Single and paired edits to a nanobody against a bacterial thiamine-binding domain protein

The target is a bacterial protein containing a thiamine-binding protein domain, and the sequence used here may cover only one domain of it.

Target sequence: MKATAELQVIPIGNGVSVREEVTRVVGLLKAHDFLVETHASGTNIEGEMNAILAAVGQVHEVLHREGSVRLVSYLKLETRTDKEPTLAGKALRNDG

Starting nanobody (VHH) sequence: EVQLVESGGGLVQPGGSLRLSCAASGFTIGDYVMSWVRQAPGKGLEWIGRINLGGSTKYNPSLQSLVTISRDNSKNTLYLQMNSLRAEDTATYYCARGGPGSIEILEYWGQGTTVTVSS

Structure prediction before any mutation:
Amino acid sequence: MKATAELQVIPIGNGVSVREEVTRVVGLLKAHDFLVETHASGTNIEGEMNAILAAVGQVHEVLHREGSVRLVSYLKLETRTDKEPTLAGKALRNDG
Amino acid sequence: EVQLVESGGGLVQPGGSLRLSCAASGFTIGDYVMSWVRQAPGKGLEWIGRINLGGSTKYNPSLQSLVTISRDNSKNTLYLQMNSLRAEDTATYYCARGGPGSIEILEYWGQGTTVTVSS
Repeated sequence: MKATAELQVIPIGNGVSVREEVTRVVGLLKAHDFLVETHASGTNIEGEMNAILAAVGQVHEVLHREGSVRLVSYLKLETRTDKEPTLAGKALRNDG
Repeated sequence: EVQLVESGGGLVQPGGSLRLSCAASGFTIGDYVMSWVRQAPGKGLEWIGRINLGGSTKYNPSLQSLVTISRDNSKNTLYLQMNSLRAEDTATYYCARGGPGSIEILEYWGQGTTVTVSS
């Protein structure tokens, strides 16, 4: 089923710089068949629900394989049955 | 060290088939977008296609009926299957790895393997 999501991945205990990990997360998400929009507070995703969930798991596995020790993720996932959820439909939100 | 080594090139007759291999070392091949690119003698680079992290492929529309990209993560190897080869498919074939933050930048390239299609 189609879903939208917002993902934030937070490396824990990695010292003073997490920029490489954040850049990697965005790149990994963009390297799937999702519609991806990046914002200052996170990354918005539109795609198939199970593929989104699998991609979150893959992000953790890849970052750990590349040296991250601890990761915390926050995933806001939206599904609905009355119409298809889209990121375009959210573009009119006045939610600051 | 990131390394990509292509193999499987050689002489093939028109109408024939050939599978090229790209052995990767220094990184996990499934963690990056991987691409095939070719260069015919005296010509520029021509993008063939790529495989993304989810295993989805995308091809140059002019080549899509002739080529198939696959990978074997257990062997850390990328493949290019080519069928119904013609003289114009004579080229050096390269595999390339995308960047960690962008799929649009090909950061590491192999040395290439040469395919010659001739009677």

The site on the target is mostly helical. One stretch carries T23, R24, G27, L28, K30 and A31 and runs into a loop bearing H32 and D33, while another carries Q58, V62, R65 and E66. Numbering is sequential along each chain and follows no antibody scheme. Every verdict on binding, like every structure, comes from prediction rather than measurement.

In the starting binder, D31 of CDR1 forms a salt bridge with target R65, and Y32 lies against target R24. In CDR2, N52 and S56 hydrogen-bond to target D33, while L53 nestles among target L28, A31, H32 and Q58. From CDR3, P100 meets target R24 and I103 meets target A31. Each round edits the working design, the best binder up to that point, and is judged against it.

Round 1. G54A/S56I, in CDR2, is evaluated for its effect on binding, and the predicted call is favorable. Binder G54 grazes target A31 and H32, whereas alanine grazes only H32. Isoleucine gives up the serine's hydrogen bond to target D33 and finds no lasting partner. Binder N52 also loses its packing against target A31, and binder L53 loses both its contact with target L28 and its backbone hydrogen bond to target A31. These losses do not explain the gain. Both edits are carried forward.

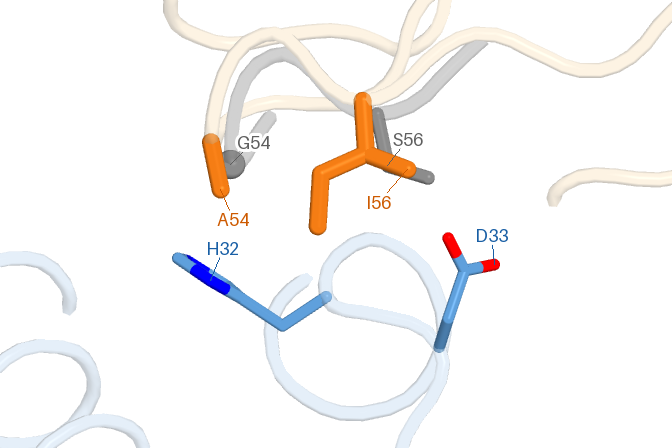
G54A/S56I near target H32 and D33, with old side chains in gray, new ones in orange and target residues in blue. Throughout, dashed lines are the polar contacts of just the one model drawn; the description keeps to bonds found in a majority of the models.

Round 2. Given R50T/I56Y, both in CDR2, the model expects greatly diminished binding. In the working design, binder R50 forms a salt bridge with target D33, while I56 has no stable contact. The variant cannot be placed on the target with confidence. Losing the charge pair is a plausible cause, but the bulky tyrosine may contribute, and neither edit is kept.

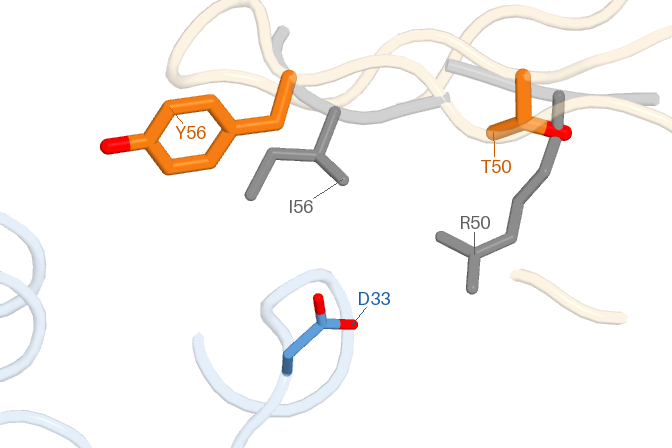
R50T/I56Y beside target D33.

Round 3. After D31Y, in CDR1, the binder is predicted to show a large loss in affinity relative to the working design. The aspartate pairs with target R65, rests on target V62 and makes a backbone hydrogen bond to target R24, although it lies near the like charge of target E66. No reliable pose emerges with tyrosine, which removes the charge and may be too large for this space. The edit is dropped.

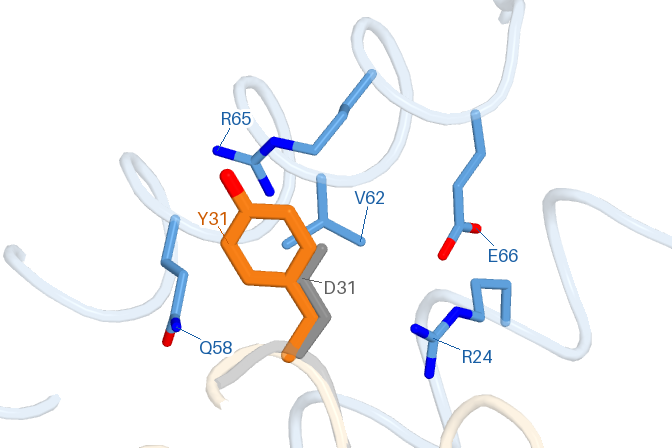
D31Y laid onto the earlier design's pose, with target R24, Q58, V62, R65 and E66.

Round 4. D31S/N52H, spanning CDR1 and CDR2, is assessed for binding, and the computed call is strongly unfavorable. Serine cannot reproduce the salt bridge to target R65, and histidine replaces an asparagine that touches and hydrogen-bonds to target D33. The variant's placement is uncertain, and the effects of the two edits cannot be separated. Both are discarded.

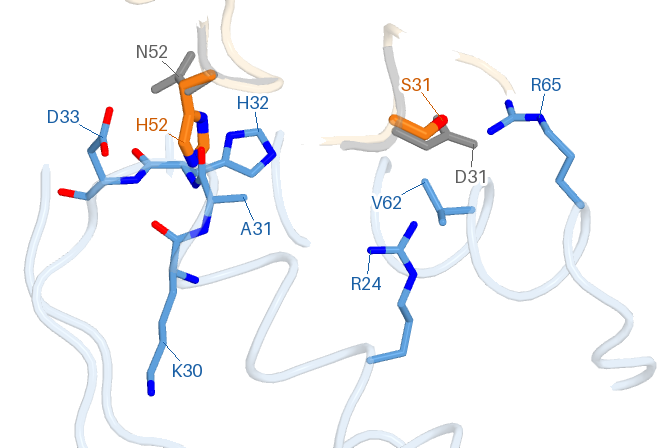
D31S/N52H superimposed on the earlier design's pose, with target residues including R24, A31, D33 and R65.

Round 5. Given G101R, in CDR3, binding is expected to be much weaker. The glycine only brushes target T23 and G27, and the arginine variant has no dependable pose. The loop may pass too close to the helix to admit a long side chain, or it may need the backbone freedom of glycine. G101 stays.

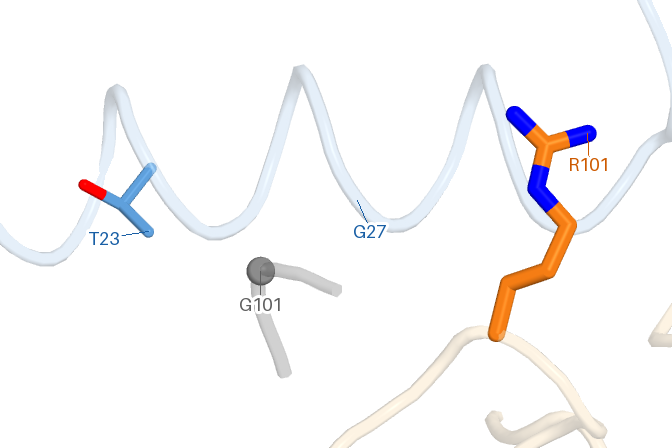
G101R laid onto the earlier design's pose, next to target T23 and G27.

Round 6. After S102D, in CDR3, the binder shows a predicted gain in affinity over the working design. Neither serine nor aspartate holds a persistent contact with the target. Elsewhere, binder L53 regains its backbone hydrogen bond to target A31, and binder I103 comes to rest against target G27. The benefit therefore seems indirect, perhaps arising from a shift in how the loop sits. The edit is carried forward.

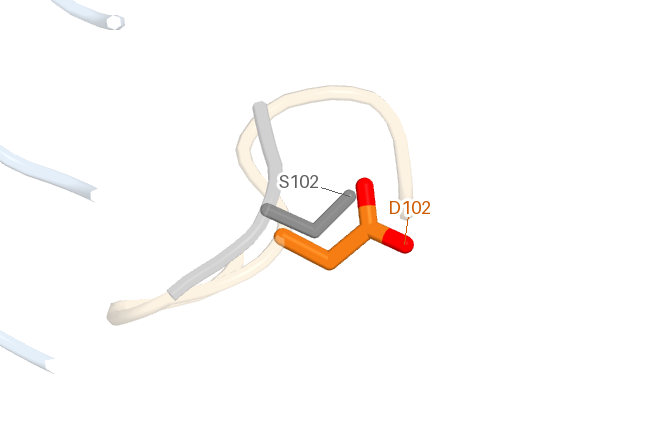
S102D, with no target residue near enough to be drawn.

Round 7. I56S, which restores the starting residue in CDR2, is evaluated, and the modelled effect on binding is favorable. The serine hydroxyl hydrogen-bonds to target D33, as isoleucine cannot. Binder N52 again packs against target A31, and binder L53 against target L28. In exchange, binder G30 loses a backbone hydrogen bond to target Q58, and binder R50 its salt bridge to target D33. The edit is kept, and its outcome suggests that the gain in round 1 owes more to G54A, although that edit is never tested alone.

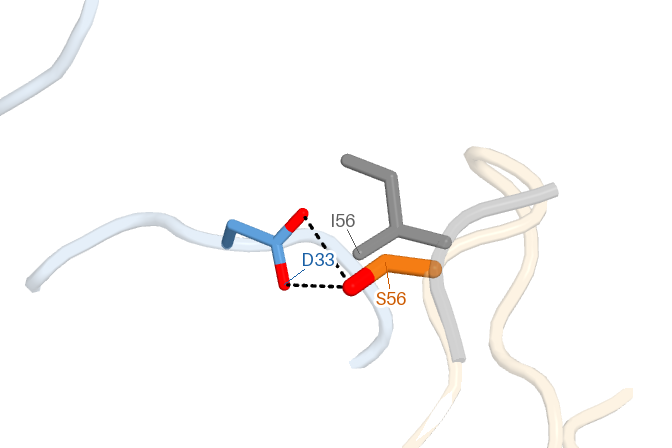
I56S beside target D33.

Round 8. Given Y32R, in CDR1, the model expects diminished binding. The tyrosine lies against target R24 and, in the working design, hydrogen-bonds to target E66. Arginine keeps the packing but forfeits the hydrogen bond and brings a positive charge close to target R24, so repulsion probably contributes. Binder L53 also slips away from target L28. The tyrosine is retained.

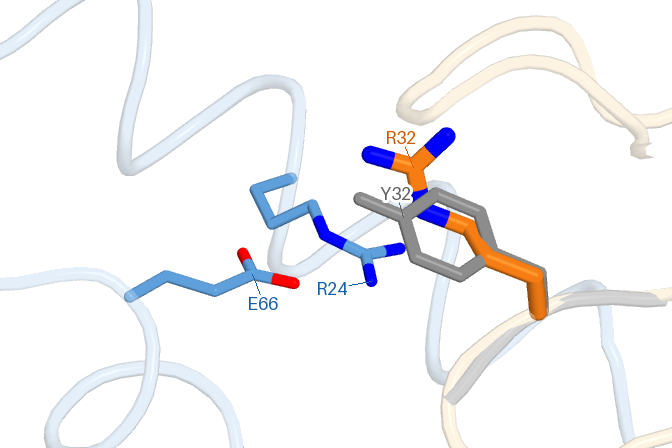
Y32R with target R24 and E66.

Round 9. After D31E, the binder is predicted to lose much of its affinity relative to the working design. Glutamate preserves the aspartate's interactions with target R24, V62 and R65, and remains near target E66. Binder Y32 gains a hydrogen bond to target R24, while binder L53 loses contact with target Q58. Such modest changes hardly account for so large a drop, though the longer side chain may strain the fit. The edit is set aside.

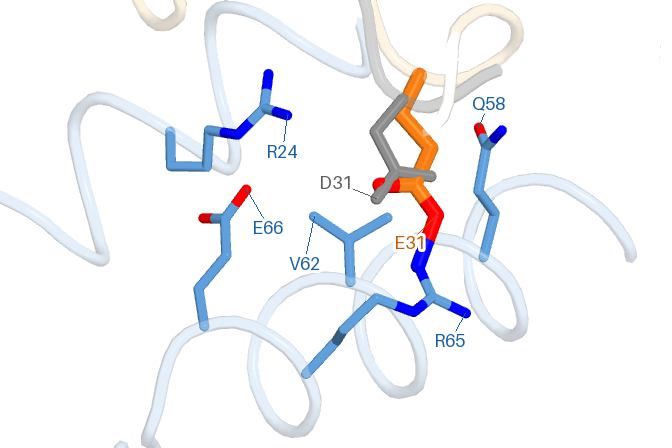
D31E among target R24, Q58, V62, R65 and E66.

Round 10. D31R is examined for its effect on binding, and the predicted call is strongly unfavorable. The variant settles into no trustworthy pose. Although arginine could in principle pair with target E66, it removes the salt bridge to target R65 and would likely be repelled by that residue and by target R24. The working design is unchanged.

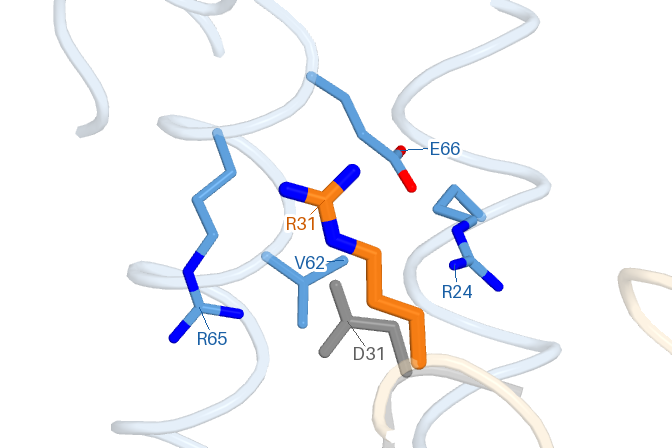
D31R with target R24, V62, R65 and E66.

Round 11. Given L53Y, in CDR2, the expected binding is sharply reduced. Leucine fits between target L28, A31, H32 and Q58, where the two helical stretches adjoin. The tyrosine variant cannot be positioned reliably, possibly because a rigid ring with a polar tip is too large for that recess. L53 stays.

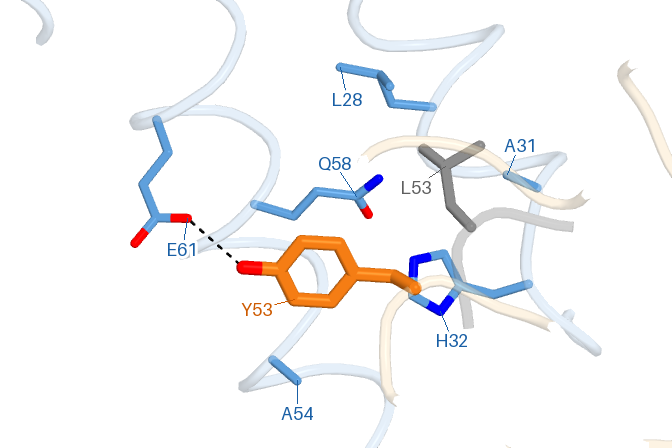
L53Y among target L28, A31, H32, A54, Q58 and E61.

Round 12. After Y32L, computed affinity falls far below that of the working design. The new contacts are unknown because the pose is uncertain. Leucine has neither a hydroxyl for target E66 nor a flat ring to lay against target R24, which suggests that hydrophobicity alone is insufficient here. The edit is dropped.

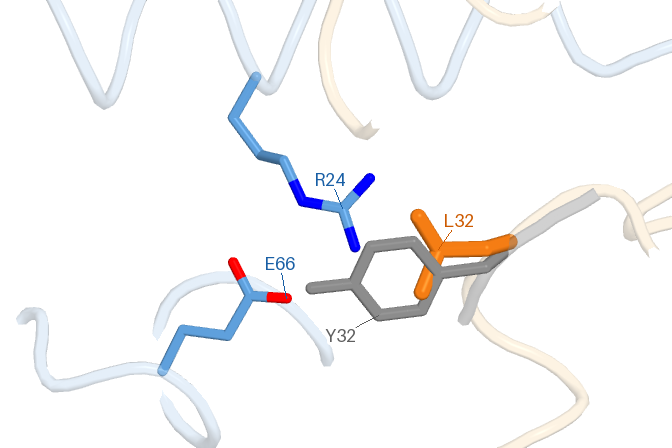
Y32L with target R24 and E66.

Round 13. S56K is evaluated for binding, and the computed call is unfavorable. Lysine might seem a natural partner for target D33, yet it makes no lasting contact, and the serine's hydrogen bond disappears. The surrounding changes of round 7 reverse: binder G30 and R50 re-engage target Q58 and D33, while binder N52 and L53 lose their packing against target A31 and L28. Since lysine and isoleucine behave alike, a short hydrogen-bond donor appears to seat CDR2 better. S56 is retained.

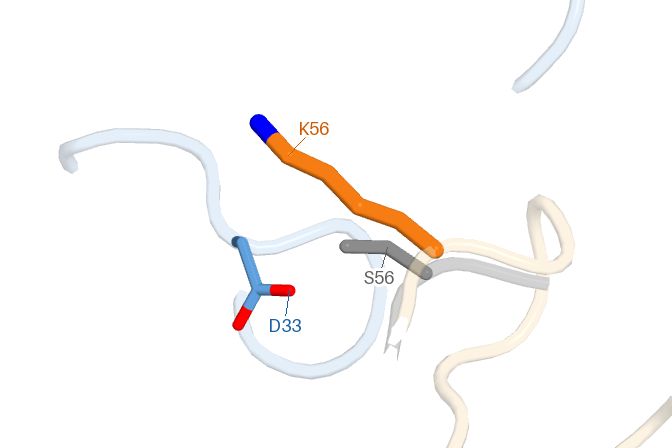
S56K beside target D33.

Round 14. Given D31G, the model expects severely diminished binding. Glycine leaves no side chain to pair with target R65 or cover target V62, and no convincing pose results. Crowding alone therefore seems unable to explain the sensitivity of this position, which probably depends on charge and length together. The edit is discarded.

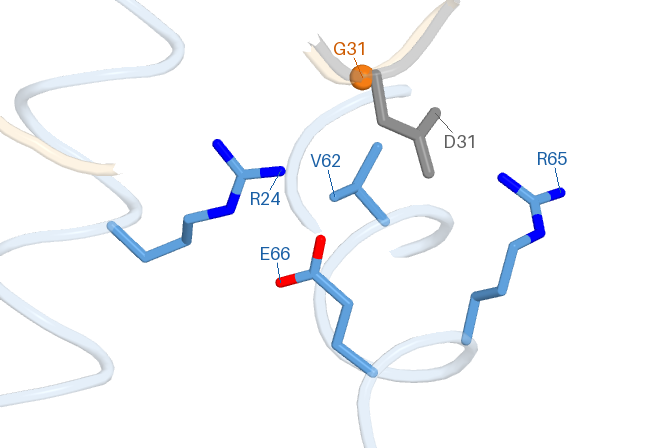
D31G with target R24, V62, R65 and E66.

Round 15. After Y32Q/L53Y, the binder shows a large predicted loss in affinity. The pair removes the ring that lies against target R24 and the leucine lodged beside target L28, leaving the binding mode unresolved. L53Y alone causes a large loss in round 11, so little can be concluded about glutamine. Neither edit is kept.

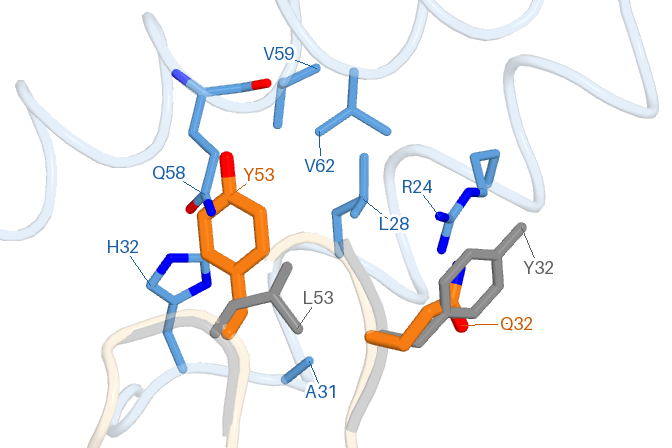
Y32Q/L53Y laid onto the earlier design's pose, with target residues including R24, L28, H32 and Q58.

Round 16. N52G, in CDR2, is assessed, and its modelled effect on binding is unfavorable. Asparagine packs against target A31 and hydrogen-bonds to target D33, whereas glycine only skims A31. The missing amide and looser packing probably account for the decline, and N52 stays.

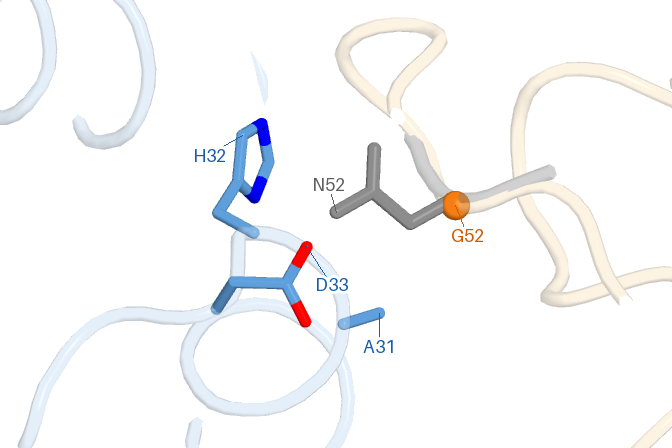
N52G near target A31, H32 and D33.

The best design overall is the one from round 7, which differs from the start by G54A/S102D. It is predicted to bind far better than the starting nanobody, with moderate confidence in the modelled interface.

Final sequence: EVQLVESGGGLVQPGGSLRLSCAASGFTIGDYVMSWVRQAPGKGLEWIGRINLAGSTKYNPSLQSLVTISRDNSKNTLYLQMNSLRAEDTATYYCARGGPGDIEILEYWGQGTTVTVSS

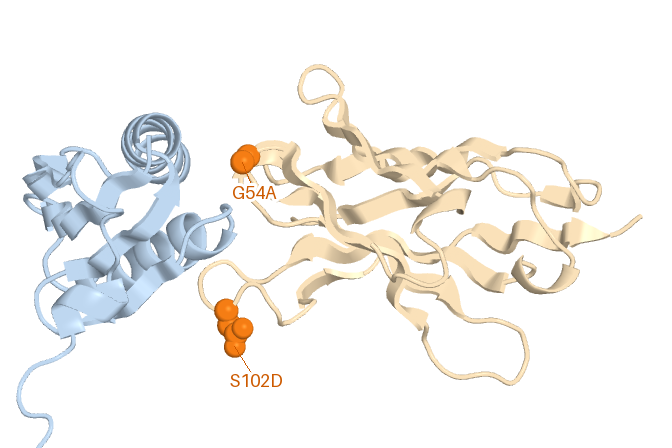
The whole final complex, with the target in pale blue, the binder in pale orange and side chains that differ from the start as orange spheres.

For this target, the predictions favor an interface carried by closely fitted residues in CDR1 and CDR2. Binder position 31 calls for the short acidic side chain of aspartate opposite target R65, and position 32 for a tyrosine that reaches both target R24 and E66. Position 53 suits a leucine between target L28 and Q58, while positions 52 and 56 suit the compact donors asparagine and serine beside target D33. In CDR3, binder P100 rests on target R24 and I103 on target G27, K30 and A31, although neither is varied. Aspartate at binder position 102, and probably alanine at 54, appear to help with little or no direct contact. The predictions argue against replacing binder D31, even with glutamate, against arginine or leucine at 32, and against glycine at 52, tyrosine at 53, isoleucine or lysine at 56 and arginine at 101.